# Shaping a minibinder for a bacterial GCN5 N-acetyltransferase

The binder covers an exposed strand edge on a bacterial GCN5 N-acetyltransferase, a hydrophobic helix face beside it, and a neighbouring cleft lined with aromatic and polar residues. The 82-residue starting design pairs a strand with that edge, rests its first helix on the sheet and threads a loop through the cleft.

Target sequence: MRGEPGTILGFIKMGPVDFDLPPDQPTDDAVELHQLYVAEAAKGTGVAAALMDWGIAWARARASILYLSVFVDNDRAQAFYRRYGFVDVGRNAFRVGNHIDEDRFFRLDL

Starting binder: LQKEFEELAELLPKYMASQGAENFTSDKPKPFTEADRKRLEELMAKLRSDPELREILREEGMLVIELFAGKILFYGAPNNNQ

A model of the two together, with the target as the first chain:
């Protein structure tokens, strides 16, 4: 699979922690993977791994913990993160709306 | 360019979702409208006219968005189709 000039195969967005974590999770030396998207045409081509490698390197230079939030029923993404060593640390119990069926916080110690 | 980067960062997840991209997080972008499409085209044309950003957009298929000190930075990631 090839990307063409001006074609976006995927992107990753990194930044500070911007969600409410469970109360036992530290935030003072942590950063967040905010978004990771891979184009349908780039699926299975290593783009997600390349972006994640970039994001982990970025995070390791800045913090001791990397957090993200992933839909609870996205088994493929959760398996991807577990291969990198992320662990499921639960969800915010006070989230408004359908918090039981929405997402899980994953954590990677850097 | 910060306003343009902010607009692009807002539009990209909407665009990717509209194209069937795999979403690895719990992000929930709003629908990608015709107005969004026109705005994205305008922004991409403007960014392609910038010599530094044009080089990145022409040669990289992967983008990195970094939130740092209240600013947004864009740059390209390595091409993985070689």
């Amino acid at each position: 699979m090839r990307g063409e000039p001006g074609t976006i195969l995927g992107f990753i967005k990194m930044g500070p922690v911007d969600f409410d974590l469970p109360p036992d999770q530290p935030t003072d030396d942590a950063v967040e993977l905010h978004q990771l998207y891979v184009a349908e045409a780039a699926k299975g081509t290593g783009v997600a791994a390349a972006l994640m490698d970039w994001g982990i390197a970025w995070a390791r230079a800045r913090a001791s913990i990397l957090y993200l939030s992933v839909f609870v029923d996205n088994d493929r993404a959760q398996a991807f993160y577990r291969r990198y060593g992320f662990v499921d640390v639960g969800r915010n119990a006070f989230r408004v709306g359908n918090h039981i069926d929405e997402d899980r916080f994953f954590r990677l110690d850097l | 360019l910060q306003k343009e980067f902010e607009e692009l960062a807002e539009l990209l997840p909407k665009y990717m979702a509209s194209q069937g991209a795999e979403n690895f997080t719990s992000d929930k972008p709003k629908p990608f409208t015709e107005a969004d499409r026109k705005r994205l085209e305008e922004l991409m044309a403007k960014l392609r006219s910038d010599p530094e950003l044009r080089e990145i957009l022409r040669e990289e298929g992967m983008l990195v968005i970094e939130l740092f000190a209240g600013k947004i930075l864009f740059y390209g990631a390595p091409n993985n189709n070689q």

All structures and binding outcomes here are computed predictions, with no experimental measurements behind them. Each round makes a substitution in the working design, the best binder so far, and is judged against it.

## The tail and helices

Q: Binder Asn80, in the tail, has no lasting contact with the target. What does N80T do?

A: Predicted affinity is essentially unchanged, and Asn80 stays. Threonine finds no partner either, which probably explains the indifference.

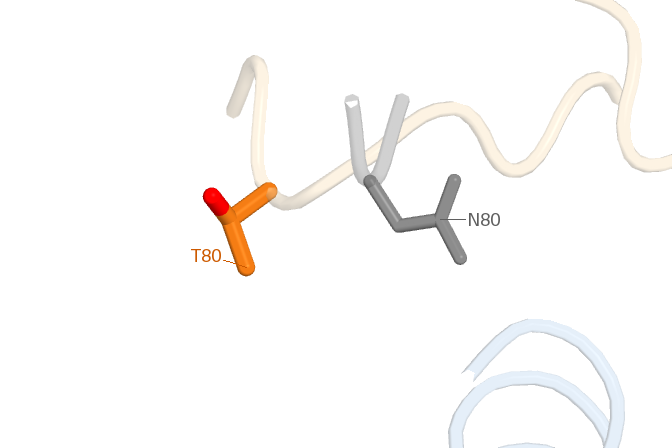
N80T, with the old binder overlaid on the new pose, the old side chain gray and the new orange; target residues, otherwise blue, are too distant to appear. Throughout, dashed lines are the polar contacts of just the one model drawn; the text follows the consensus of the predictions, so the two can differ.

Q: Binder Ala45, in the second helix, also lacks a steady partner. How does A45K fare?

A: The modelled interface improves, and A45K enters the working design. Lysine only grazes target Gly3, so the contacts do not explain the gain.

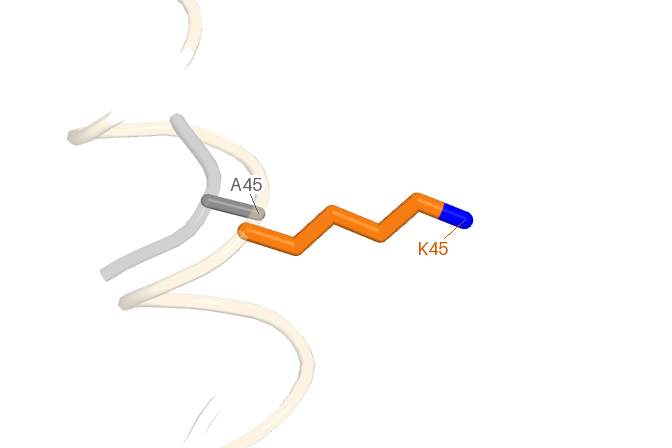
A45K, with no target residue near enough to draw.

Q: Binder Pro13, in the first helix, rests against target Phe11, Gln35 and Tyr37. What follows from P13V?

A: Predicted affinity is far lower, so proline stays. Valine still meets Phe11 and Gln35 but leaves Tyr37, and binder Leu12 moves from target Phe11 to Ile8. Proline's compact ring may seat the helix on this aromatic patch in a way that branched valine cannot.

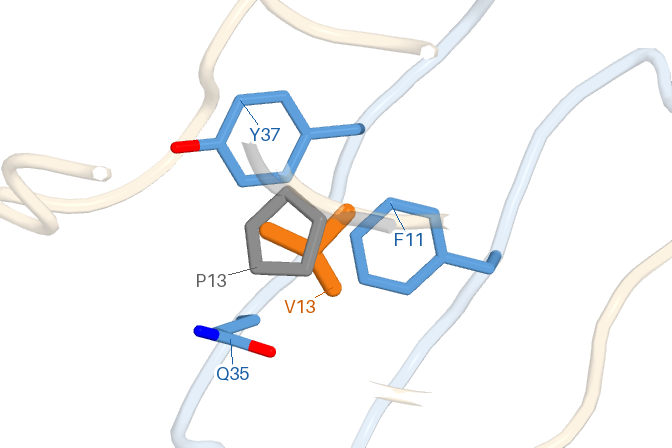
P13V beside target Phe11, Gln35 and Tyr37.

## The loop in the cleft

Q: Binder Ala21 skims the target from Tyr37 to Glu40. What happens with A21I?

A: The modelled interface deteriorates sharply, and the substitution is dropped. Isoleucine presses against target Tyr37, Val38 and Ala39, while binder Met16 loses Ala39. The extra bulk seems to displace existing packing.

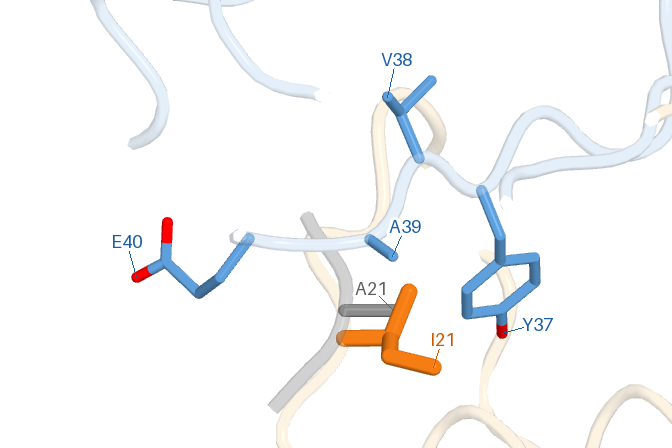
A21I with target Tyr37, Val38, Ala39 and Glu40.

Q: Binder Ser26 hydrogen-bonds to target Ser69 and lies against Val70, Phe71 and Asp103. What about S26R?

A: The predicted effect is neutral, and serine remains. Arginine keeps the backbone pairing with Ser69 and forms a salt bridge with Asp103, perhaps just repaying the loss of serine's side-chain hydrogen bonds.

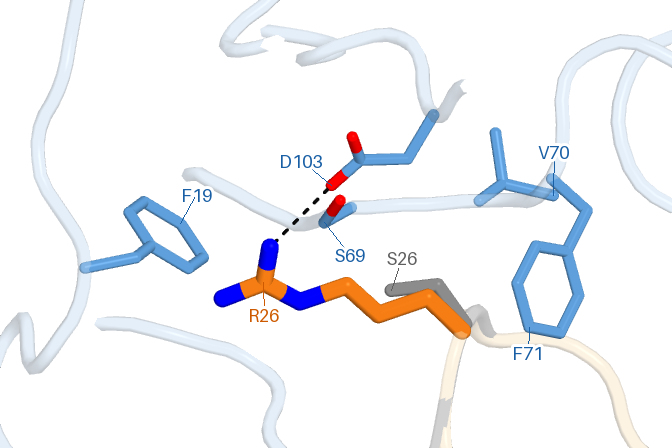
S26R among target Phe19, Ser69, Val70, Phe71 and Asp103.

Q: Binder Lys28 touches target Phe71 and hydrogen-bonds to His99. How does K28R compare?

A: It is predicted to bind about as tightly and is not adopted. Arginine keeps Phe71, reaches target Phe94 and forms salt bridges with Asp101 and Asp103. Losing His99 and stripping water from the charges may offset those gains.

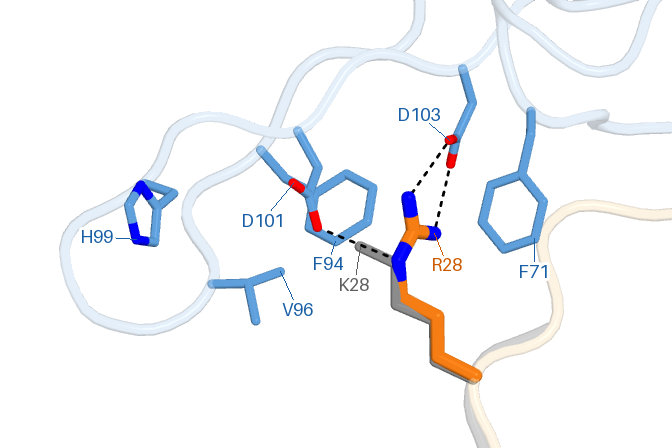
K28R near target Phe71, Phe94, His99, Asp101 and Asp103.

## The strand edge and its flanks

Q: Binder Met62, on the first strand, nestles against target Val47, Ala50 and Leu51. What does M62S bring?

A: The variant is predicted to bind more weakly, so methionine stays. Serine holds no steady contact, the pose shifts, and backbone bonds to target Leu9 and Gly10 are lost. A small polar group probably cannot anchor the strand on this hydrophobic patch.

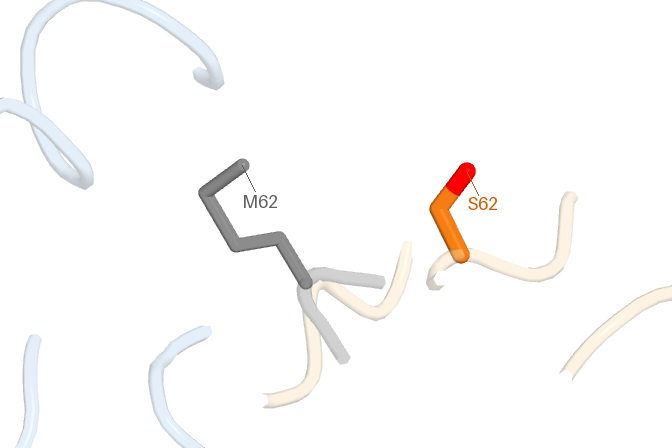
M62S, with the old binder overlaid on the new pose and no target residue in range.

Q: Binder Tyr15, in the first helix, lies on target Pro5 and hydrogen-bonds to the Gly6 backbone. What comes of Y15I?

A: The predicted effect is strongly negative, and tyrosine is retained. Isoleucine makes neither contact, and binder Leu40 also loses Pro5. The ring and hydroxyl likely help secure the target's N-terminal loop in this pose.

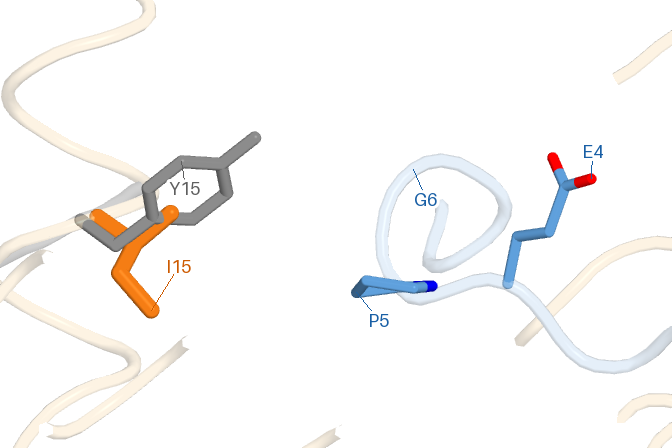
Y15I beside target Glu4, Pro5 and Gly6.

Q: Binder Leu67, on the first strand, touches target Lys13 and pairs with the Met14 backbone. What does L67E do?

A: Predicted affinity is higher, and L67E joins A45K in the working design. The strand slides along the target edge into a new register, meaning a new set of backbone partners: Glu67 now pairs with target Thr7 and rests on Leu9. Binder Tyr15 and Met44 move from target Pro5 to Ile8, and binder Ala9 meets target Lys13. Glutamate forms no salt bridge, so the gain plausibly comes from this rearrangement.

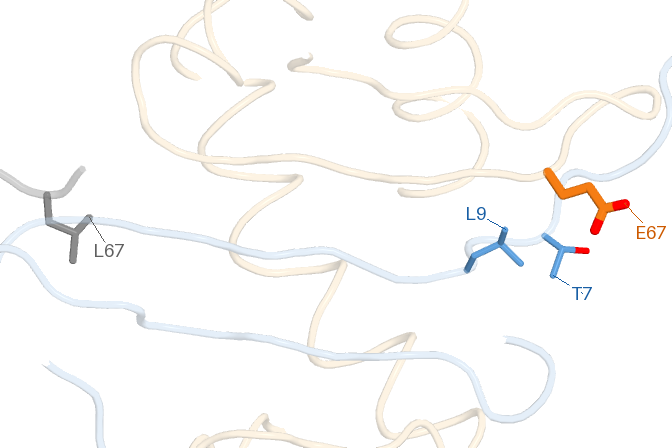
L67E with target Thr7 and Leu9, the old binder overlaid on the new pose.

## The entrance to the cleft

Q: Binder Ala21 still brushes target Tyr37 through Glu40. How does A21L fare?

A: Predicted affinity is lower, and alanine stays. Like isoleucine, leucine contacts target Tyr37, Val38 and Ala39 while binder Met16 loses Ala39. Both rounds suggest there is little room here.

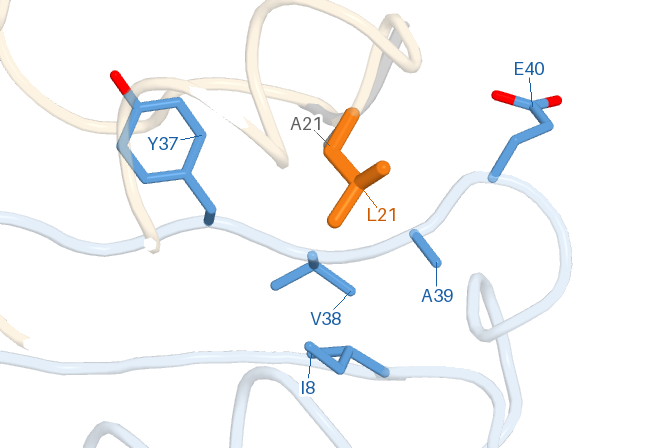
A21L among target Ile8, Tyr37, Val38, Ala39 and Glu40.

Q: Binder Glu22 pairs with the backbone of target Val38 and forms a salt bridge with Arg76. What follows from E22L?

A: The modelled interface holds level, and glutamate remains. Leucine keeps the backbone bond and trades the bridge for contact with target Lys43, suggesting that the charge is replaceable.

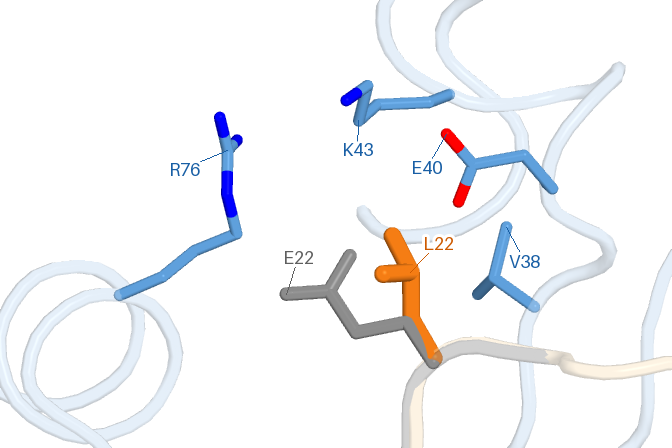
E22L with target Val38, Glu40, Lys43 and Arg76.

## Around the binder's strands

Q: Binder Gly76, just past the second strand, hydrogen-bonds through its backbone to target Trp54. What happens with G76V?

A: This design is predicted to bind far more weakly and is set aside. Valine loses Trp54, and the pose shifts: binder Gly61 returns to target Leu9, while binder Tyr15 and Met44 leave target Ile8. Glycine may permit a backbone shape or close approach that the new register needs.

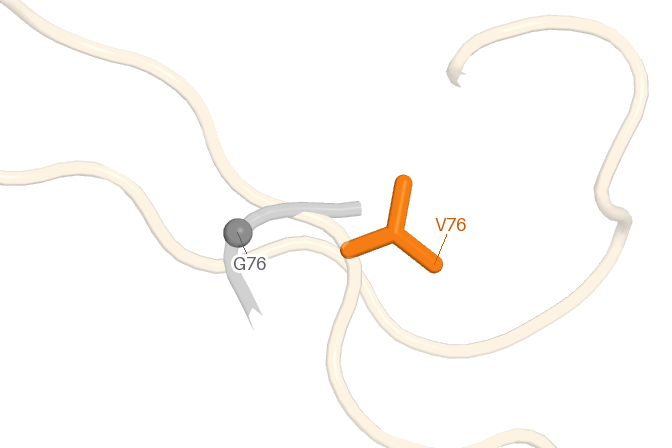
G76V, with no target residue close enough to show.

Q: Binder Glu67 pairs with target Thr7 and leans on Leu9. What about E67W?

A: Predicted affinity hardly moves, so glutamate stays. Tryptophan preserves both contacts, which suggests that the new register does not depend on a negative charge here.

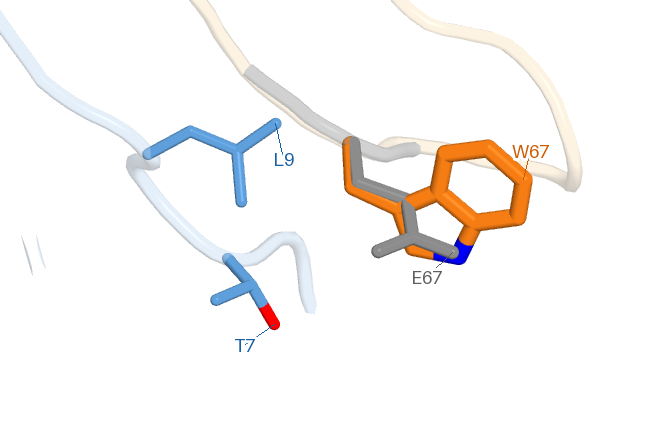
E67W beside target Thr7 and Leu9.

## From the cleft to the target's N-terminal loop

Q: Binder Ala17, in the first helix, only just reaches target Tyr37. What does A17G change?

A: The predicted effect is negligible, and alanine is kept. Glycine gives up that glancing contact, which apparently contributes little.

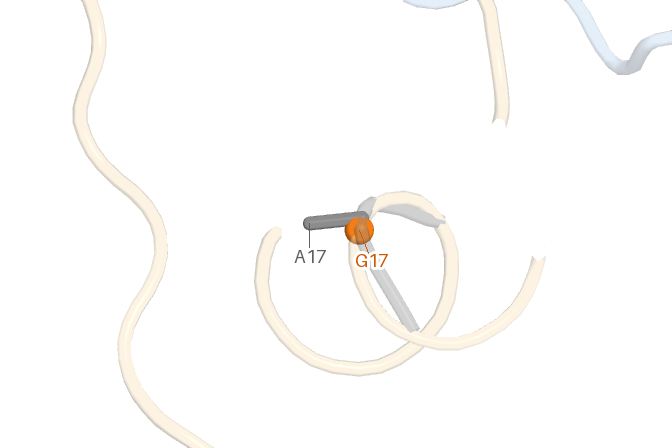
A17G, with no target residue within drawing distance.

Q: Binder Ser26 hydrogen-bonds to target Ser69 and sits against Val70 and Phe71. How does S26D compare?

A: Predicted binding is much the same, and serine stays. Aspartate keeps these interactions and also touches target Asp103, where repulsion between like charges may cancel the added packing. Serine, arginine and aspartate all share the backbone bond, which may matter most.

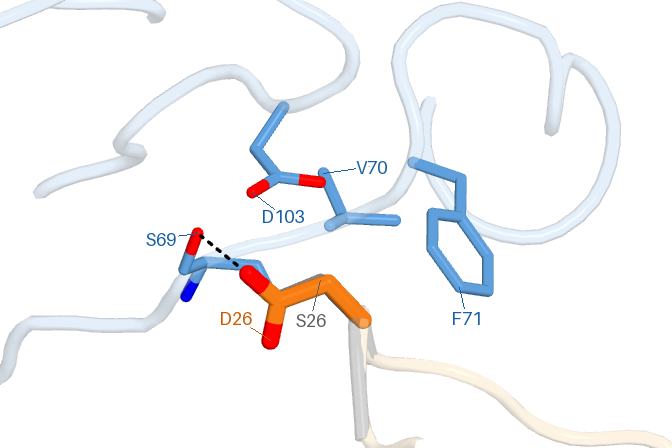
S26D with target Ser69, Val70, Phe71 and Asp103.

Q: Binder Phe68, on the first strand, covers target Pro5 and Gly6. What results from F68S?

A: The modelled interface is neither better nor worse, and phenylalanine remains. Serine merely brushes target Glu4, Pro5 and Gly6, and binder Ile72 loses target Leu9. This peripheral packing seems dispensable.

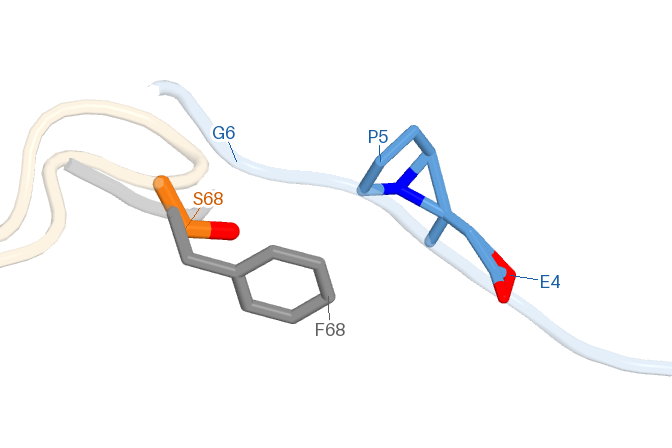
F68S near target Glu4, Pro5 and Gly6.

## The whole interface

The best design carries A45K/L67E and is predicted to bind far more tightly than the start, with a confidently modelled interface.

Final binder: LQKEFEELAELLPKYMASQGAENFTSDKPKPFTEADRKRLEELMKKLRSDPELREILREEGMLVIEEFAGKILFYGAPNNNQ

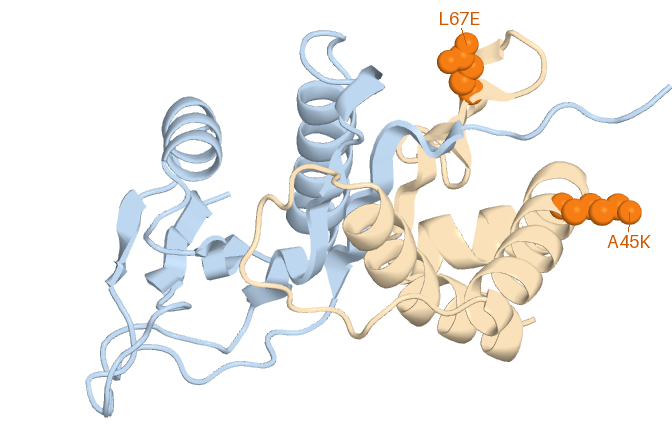
The final complex, with the target pale blue, the binder pale orange and the A45K/L67E side chains as orange spheres.

The predictions favor a binder strand whose backbone pairs along target Thr7 to Met14. In the preferred register, hydrophobic binder Leu63 and Ile65 together cover target Leu9, Leu51 and Trp54. Binder position 67 accepts glutamate or tryptophan, and lysine is favored over alanine at 45 for unclear reasons.

On the first helix, binder Pro13 and Met16 supply nonpolar packing against target Phe11 and Tyr37, while aromatic binder Tyr15 meets target Ile8. In the cleft, binder Phe24 sits among target Leu36, Val38, Ala48, Ala77 and Phe80, and binder Asp27 hydrogen-bonds to target Gln35 and Tyr37. The importance of binder positions 16, 24, 27, 63 and 65 is inferred from contacts alone.

The predictions also favor keeping binder Ala21 small and Gly76 flexible. They disfavor valine at 13 or 76, isoleucine at 15, bulky aliphatic residues at 21 and, at least in the original register, serine at 62. Extra salt bridges from binder positions 26 and 28 bring no predicted gain.